Side-chain preferences of a nanobody directed at a DUF6957 domain-containing protein

The target is a DUF6957 domain-containing protein from Pseudomonadota, or possibly one domain of it: MDLTRLAKLFGGQGTPIDGCSLSAKEAALSAQEKYAPRPYCLVSDWTILDLEVNSDELMALHTRGLEPVLVYAPCVVLDSRGRYQPGDWVRTSFQIGFESSGFFLTKNTVYVLLGRGNRQWITIDDLDALVGQ

The starting binder is a nanobody: EVQLVESGGGLVQPGGSLRLSCAASGFTSPFIVMGWFRQAPGQEREFVALIVLAGGRTDYEDSAKGRFTISRDNAKNTVYLQMNSLKPEDTGVYFCAASWLNTRDVDFLIYWGQGTQVTVSS

Computed backbone of the complex, before any changes:
Amino acid sequence: MDLTRLAKLFGGQGTPIDGCSLSAKEAALSAQEKYAPRPYCLVSDWTILDLEVNSDELMALHTRGLEPVLVYAPCVVLDSRGRYQPGDWVRTSFQIGFESSGFFLTKNTVYVLLGRGNRQWITIDDLDALVGQ
Amino acid sequence: EVQLVESGGGLVQPGGSLRLSCAASGFTSPFIVMGWFRQAPGQEREFVALIVLAGGRTDYEDSAKGRFTISRDNAKNTVYLQMNSLKPEDTGVYFCAASWLNTRDVDFLIYWGQGTQVTVSS
Repeated sequence: MDLTRLAKLFGGQGTPIDGCSLSAKEAALSAQEKYAPRPYCLVSDWTILDLEVNSDELMALHTRGLEPVLVYAPCVVLDSRGRYQPGDWVRTSFQIGFESSGFFLTKNTVYVLLGRGNRQWITIDDLDALVGQ
Repeated sequence: EVQLVESGGGLVQPGGSLRLSCAASGFTSPFIVMGWFRQAPGQEREFVALIVLAGGRTDYEDSAKGRFTISRDNAKNTVYLQMNSLKPEDTGVYFCAASWLNTRDVDFLIYWGQGTQVTVSS
């Protein structure tokens, strides 16, 4: 992860957006009630990332039931499976669903987008910086 | 439409060898990586080997190191997996995958072939 590239990517370019208004405790209970046994992960200061893709790439994602949307969050609040510690960062896989109440669904995890965050477009080159080994 | 077509699977005895091929066609954006994953019945797809197409850097899962070799022929848009010293635990369906991202994470490998069966049995 290249911190300089990340700082340039997120340097005030996003559009403010509201996420989940529940407290962390209420959000965890709701995620468990609605989506068990899928693990949940509560995040703050998150950014929804819309990936610029061409038509072939979009079709490939849609064939797998995916949308070209991810979330980057510098601050995990709580992960139900302990995969992340509080204060860790996370970059999700592609979206399979999104509830307007701030529940961002991926194949393996429900991410609860606590409070306010941002939404912005990224390119494939930008995503490579986030996914790179 | 992007297509990945695998070939070269089959039945072999332990200690035997196979060479898998994966031919790519129909792409409009160049791939950054191509690789191989295997899936045993009732299991998740597991990473086997990956090659970065531009520079030729390779990556292997631990049990494949020293036994398997991934290579590429860029003129044919084809990657190969040479599998030597095969073991019964290598049995499974071998899938070719490709991505416009430099990753071995299955969640970001968008293009997949239909797979070719490899069976290692005495």

The site on the target combines a helical stretch bearing Asp56, Glu57, Ala60, Leu61 and Arg64, another bearing Ile124, Leu127, Asp128 and Val131, a loop from Arg91 to Phe94, and Leu70 on a strand. The nanobody meets this mixed hydrophobic and charged surface mainly through CDR3, from Trp100 to Tyr111, while Thr28 and Ser29 of CDR1 hydrogen-bond to target Asp56 and Asn54.

Numbering is sequential along each chain and follows no antibody scheme. Each mutant of the nanobody is made from, and compared with, the best design so far, called the incumbent. All structures and outcomes come from calculation, and none has been measured.

Asp107→Gly, in CDR3, is predicted to be severely damaging. The aspartate rests against target Ser93, whereas the glycine mutant cannot be placed reliably on the target. Glycine both removes the side chain and frees the backbone, so the loss may reflect a less ordered loop as well as a missing contact.

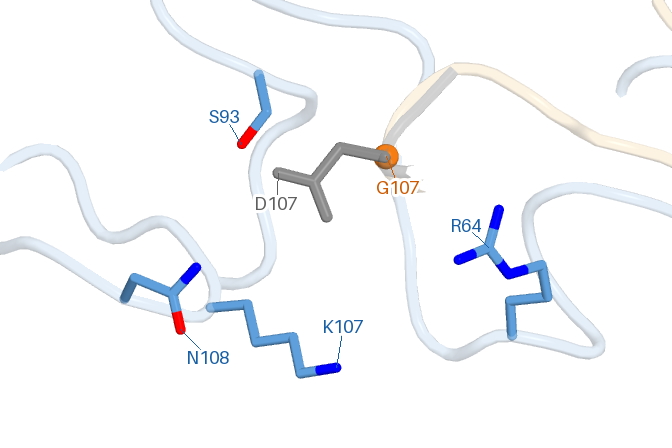
Asp107→Gly, with the old side chain in gray, the new residue in orange, and target Arg64, Ser93, Lys107 and Asn108 in blue. The close-ups each come from a single predicted structure, whose polar contacts are dashed; the text follows the consensus of the predictions, so the two can differ.

Ile110→Phe, further along CDR3, is predicted to be tolerated, although it does not displace the incumbent. Isoleucine lies against target Ala60, Leu61 and Phe94, and the phenyl ring keeps the latter two contacts. Elsewhere, binder Tyr111 gains a hydrogen bond to the backbone of target Asp56, and binder Trp100 loses target Leu51. One substantial nonpolar side chain apparently substitutes for another here.

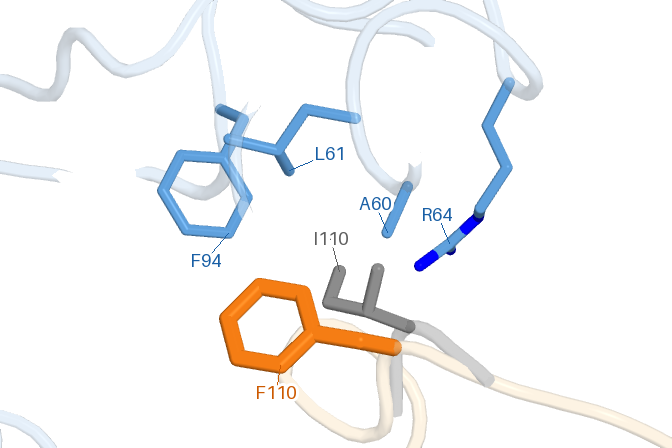
Ile110→Phe beside target Ala60, Leu61, Arg64 and Phe94.

The CDR3 mutant Thr103→Val underperforms badly in silico. Threonine contacts target Val131, but with valine no dependable binding mode emerges. Since the two side chains are nearly the same size, the hydroxyl may be important, perhaps to the shape of the loop. The contact with Val131 does not itself explain the result.

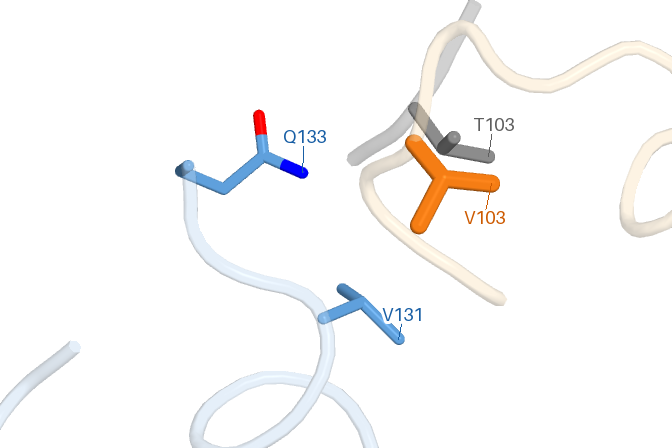
Thr103→Val near target Val131 and Gln133.

Leu109→Tyr, also in CDR3, is favored by the calculation and becomes the incumbent. Leucine makes a backbone hydrogen bond to target Arg64, which tyrosine only grazes. However, binder Trp100 gains contact with target Val53, and binder Leu101 with target Val131, while binder Arg45 comes near the like charge of Arg64. The benefit may be indirect, arising from how the loop sits on the target.

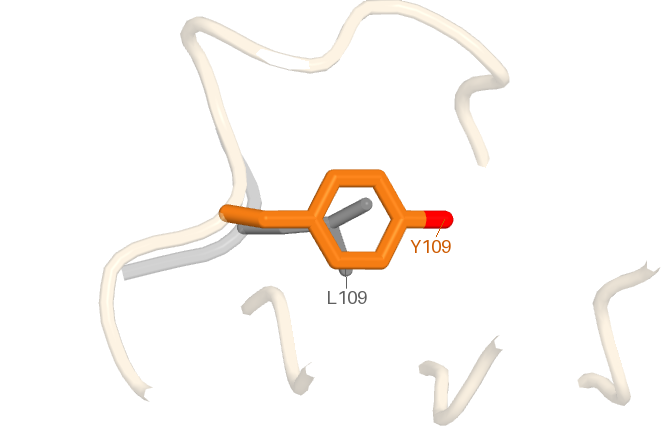
Leu109→Tyr, with no target residue close enough to be drawn.

With Trp100→Leu in CDR3, the design performs about equally in silico, and the incumbent is retained. The indole spans target Leu51, Val53, Glu57, Leu61, Phe94 and Ile124, whereas leucine reaches only Glu57 and Ile124. Much of the broad tryptophan footprint therefore seems dispensable.

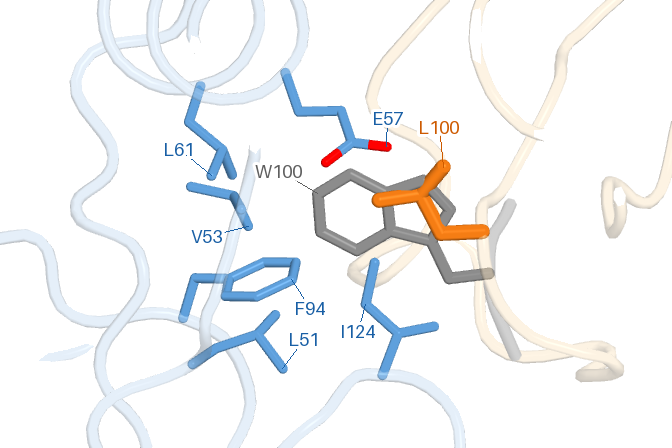
Trp100→Leu among target Leu51, Val53, Glu57, Leu61, Phe94 and Ile124.

Ser29→Leu/Asp107→Trp, which alters CDR1 and CDR3 together, is disfavored by the calculation. In the incumbent, Ser29 now hydrogen-bonds to target Glu57, and Asp107 to target Asn108. The leucine finds no lasting partner, while the tryptophan lies against target Arg64, Leu66 and Lys107. The added packing seems not to repay the lost polar interactions, but the cost cannot be assigned to either mutation.

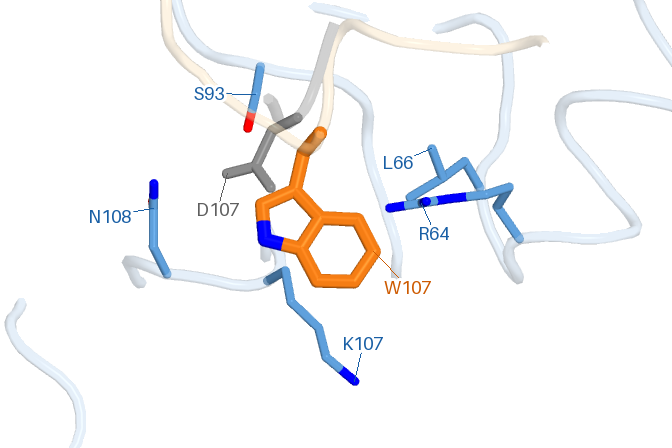
Asp107→Trp with target Arg64, Leu66, Ser93, Lys107 and Asn108.

Ile110→Ser underperforms the incumbent by a wide margin in silico. The isoleucine contacts target Leu61, and the serine mutant has no well-defined position on the target. A small polar side chain is probably poor cover for this hydrophobic patch.

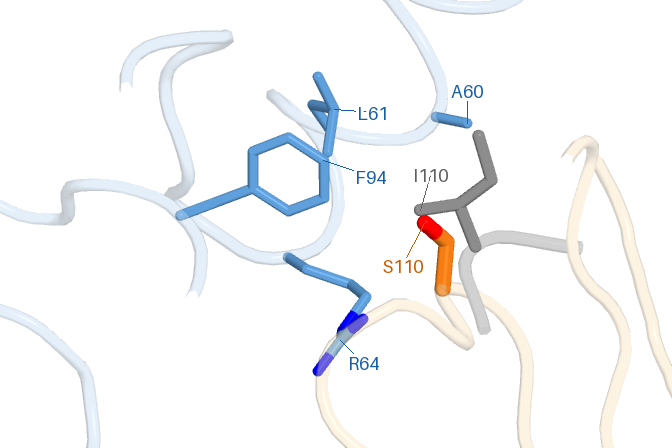
Ile110→Ser beside target Ala60, Leu61, Arg64 and Phe94.

The double mutation Trp100→Leu/Ile110→Val is predicted to be very damaging. Of the tryptophan's partners, Leu100 keeps only target Glu57. Val110 still meets target Leu61, but binder Leu101 loses target Val131. Because Trp100→Leu alone is tolerated, the likely cause is the shorter side chain at position 110, either by itself or because both positions shrink at once.

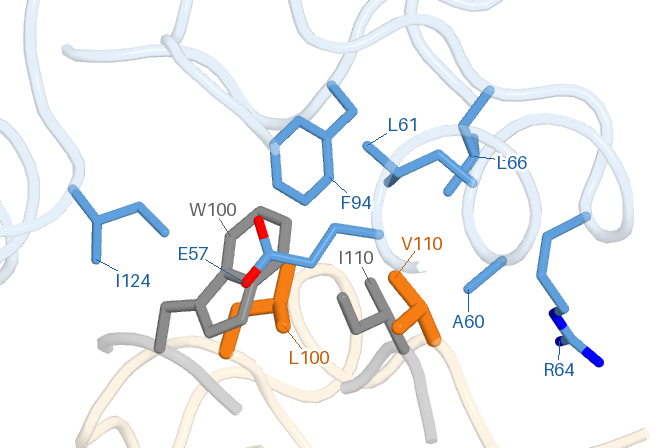
Trp100→Leu/Ile110→Val with target residues including Glu57, Leu61, Phe94 and Ile124.

Arg57→Leu, in CDR2 of the nanobody, is neutral in the calculation and is not carried forward. The arginine only brushes target Gln133, and leucine makes no persistent contact. Such indifference to the loss of a charge fits a position at the margin of the interface.

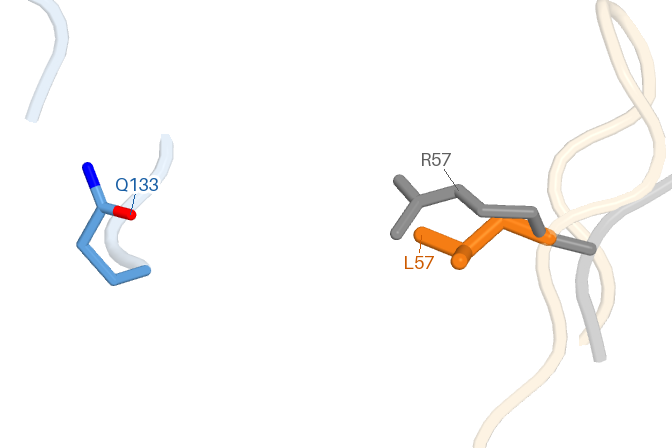
Binder Arg57→Leu near target Gln133.

Ile110→Asp is strongly disfavored by the calculation. Where isoleucine sits against target Leu61, aspartate leaves the arrangement of the complex uncertain. A carboxylate is costly to strip of water, and a nonpolar surface would presumably offer it nothing in return.

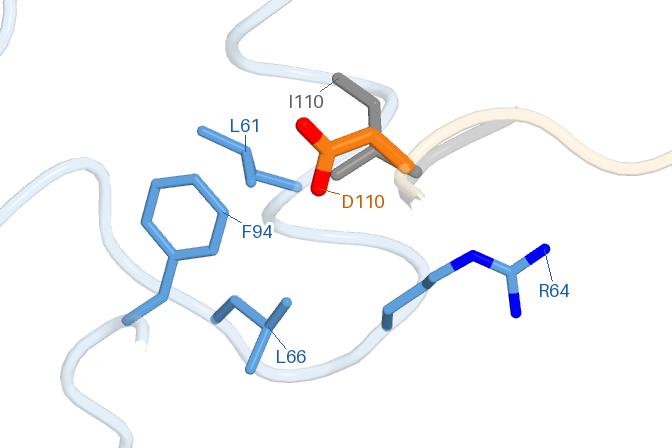
Ile110→Asp laid onto the earlier design's pose, with target Leu61, Arg64, Leu66 and Phe94.

For the CDR3 pair Leu101→Phe/Ile110→Ser, the predicted damage is large. In the incumbent, Leu101 contacts target Leu127 and Val131, and Ile110 contacts target Leu61, but the mutant yields no credible complex. Ile110→Ser has this effect alone, so the result says little about phenylalanine at position 101.

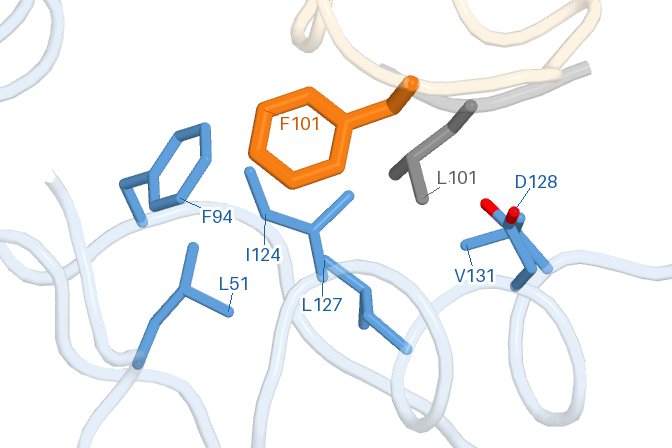
Leu101→Phe among target Leu51, Phe94, Ile124, Leu127, Asp128 and Val131.

Phe31→Pro/Trp100→Leu outperforms the incumbent in silico, and both mutations are carried forward. Leu100 again narrows the tryptophan footprint to target Glu57 and Ile124, while position 31, in CDR1, has no consistent target contact before or after. As Trp100→Leu alone is neutral in the same background, the gain appears to require the proline, alone or in concert with the leucine. Proline may restrain CDR1, although the contacts offer no explanation.

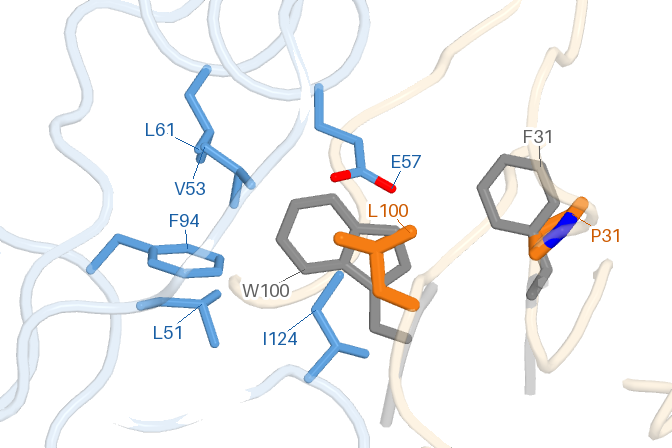
Phe31→Pro/Trp100→Leu with target Leu51, Val53, Glu57, Leu61, Phe94 and Ile124.

Ile110→Tyr is predicted to be highly damaging. In the new incumbent, isoleucine covers target Ala60, Leu61 and Phe94, whereas the tyrosine mutant cannot be positioned with any certainty. The tolerance of phenylalanine suggests that the difficulty lies in burying the hydroxyl, although that comparison involves an earlier incumbent.

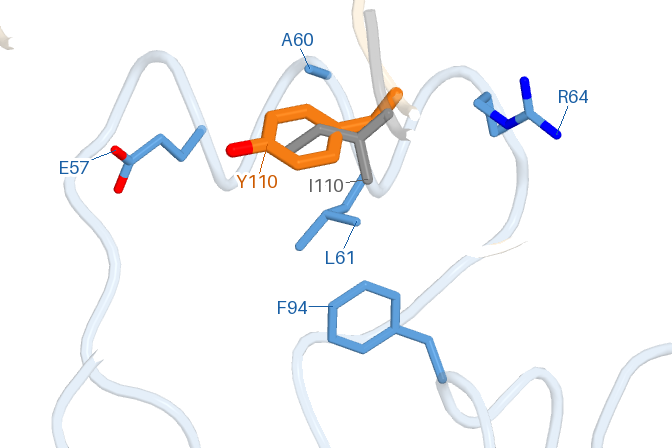
Ile110→Tyr beside target Glu57, Ala60, Leu61, Arg64 and Phe94.

The reversion Tyr109→Leu is heavily disfavored by the calculation. A glancing contact with target Arg64 gives way to a backbone hydrogen bond, binder Ile110 gains target Glu57, and binder Arg45 is no longer close to Arg64. These changes look helpful and do not account for the outcome. The preference for tyrosine nevertheless holds in both directions of the exchange.

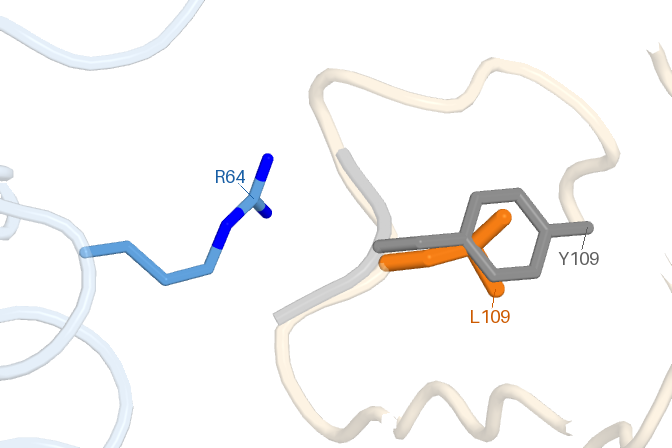
Tyr109→Leu near target Arg64.

Tyr111→Ser, at the end of CDR3, underperforms in silico. The aromatic ring leans on target Ala60, which serine scarcely reaches. A large side chain is probably needed to cover this part of the helix, where alanine presents only a methyl group.

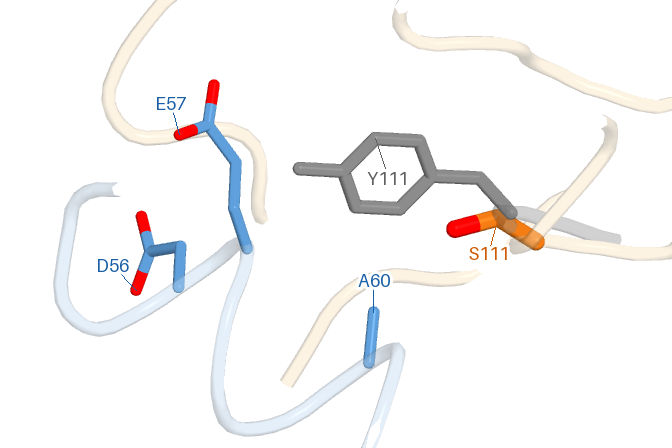
Tyr111→Ser with target Asp56, Glu57 and Ala60.

Leu100→Lys is predicted to be advantageous and replaces the incumbent. Lysine preserves the leucine's contacts with target Glu57 and Ile124 and adds a salt bridge to Glu57. Its methylene chain can serve as a nonpolar surface while its amine pairs with the carboxylate, which plausibly explains the gain. Elsewhere, binder Val2 gains target Asp56, binder Asp107 loses its hydrogen bond to target Asn108, and binder Phe108 loses contact with target Ser93.

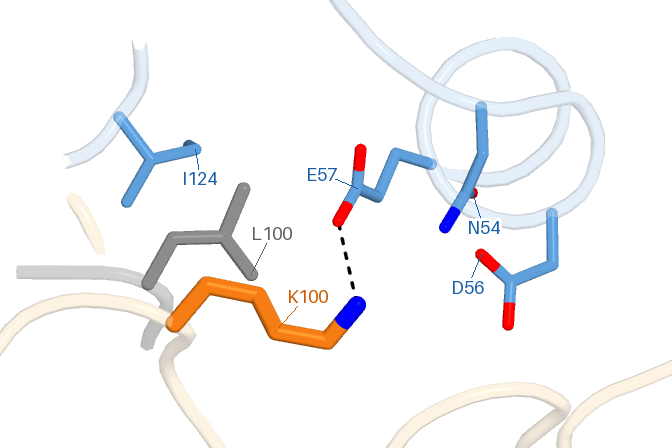
Leu100→Lys with target Asn54, Asp56, Glu57 and Ile124.

The best design overall carries Phe31→Pro/Trp100→Lys/Leu109→Tyr. It far outperforms the starting nanobody in silico, and its interface is predicted with moderate confidence.

Its sequence is: EVQLVESGGGLVQPGGSLRLSCAASGFTSPPIVMGWFRQAPGQEREFVALIVLAGGRTDYEDSAKGRFTISRDNAKNTVYLQMNSLKPEDTGVYFCAASKLNTRDVDFYIYWGQGTQVTVSS

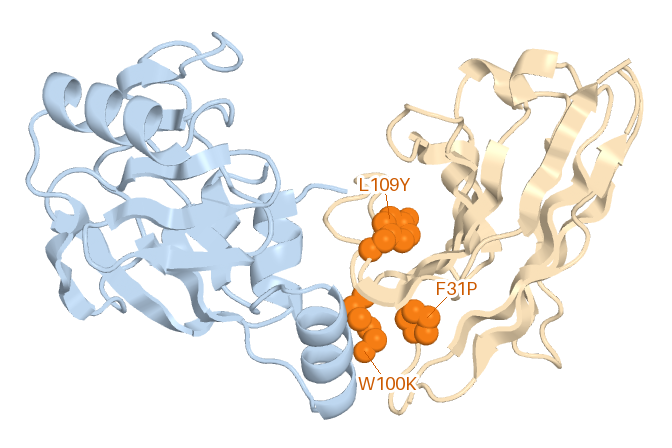
The whole final complex, with the target in pale blue, the binder in pale orange, and the side chains that differ from the start as orange spheres.

The predictions favor a binder whose CDR3 lays hydrophobic side chains across both helical stretches and the loop around target Phe94. Binder Leu101 meets target Ile124, Leu127, Asp128 and Val131, and binder Phe108 meets target Leu70, Arg91, Phe94 and Val131, although neither position is varied alone. Position 110, over target Leu61 and Phe94, calls for a substantial, wholly nonpolar side chain such as isoleucine or phenylalanine. Serine, aspartate and tyrosine are to be avoided there, as is valine in combination with Leu100.

Around this core, the calculation prefers lysine at position 100 to pair with target Glu57, and tyrosine at 111 to cover target Ala60. It favors keeping Thr103 over valine and Asp107 over glycine. It also favors Tyr109 and, in the combination examined, Pro31, for reasons that their direct contacts leave unclear. Against this target, the modelled advantage lies in keeping the hydrophobic patch covered, complementing the neighboring acidic residue, and preserving the small polar residues of CDR3.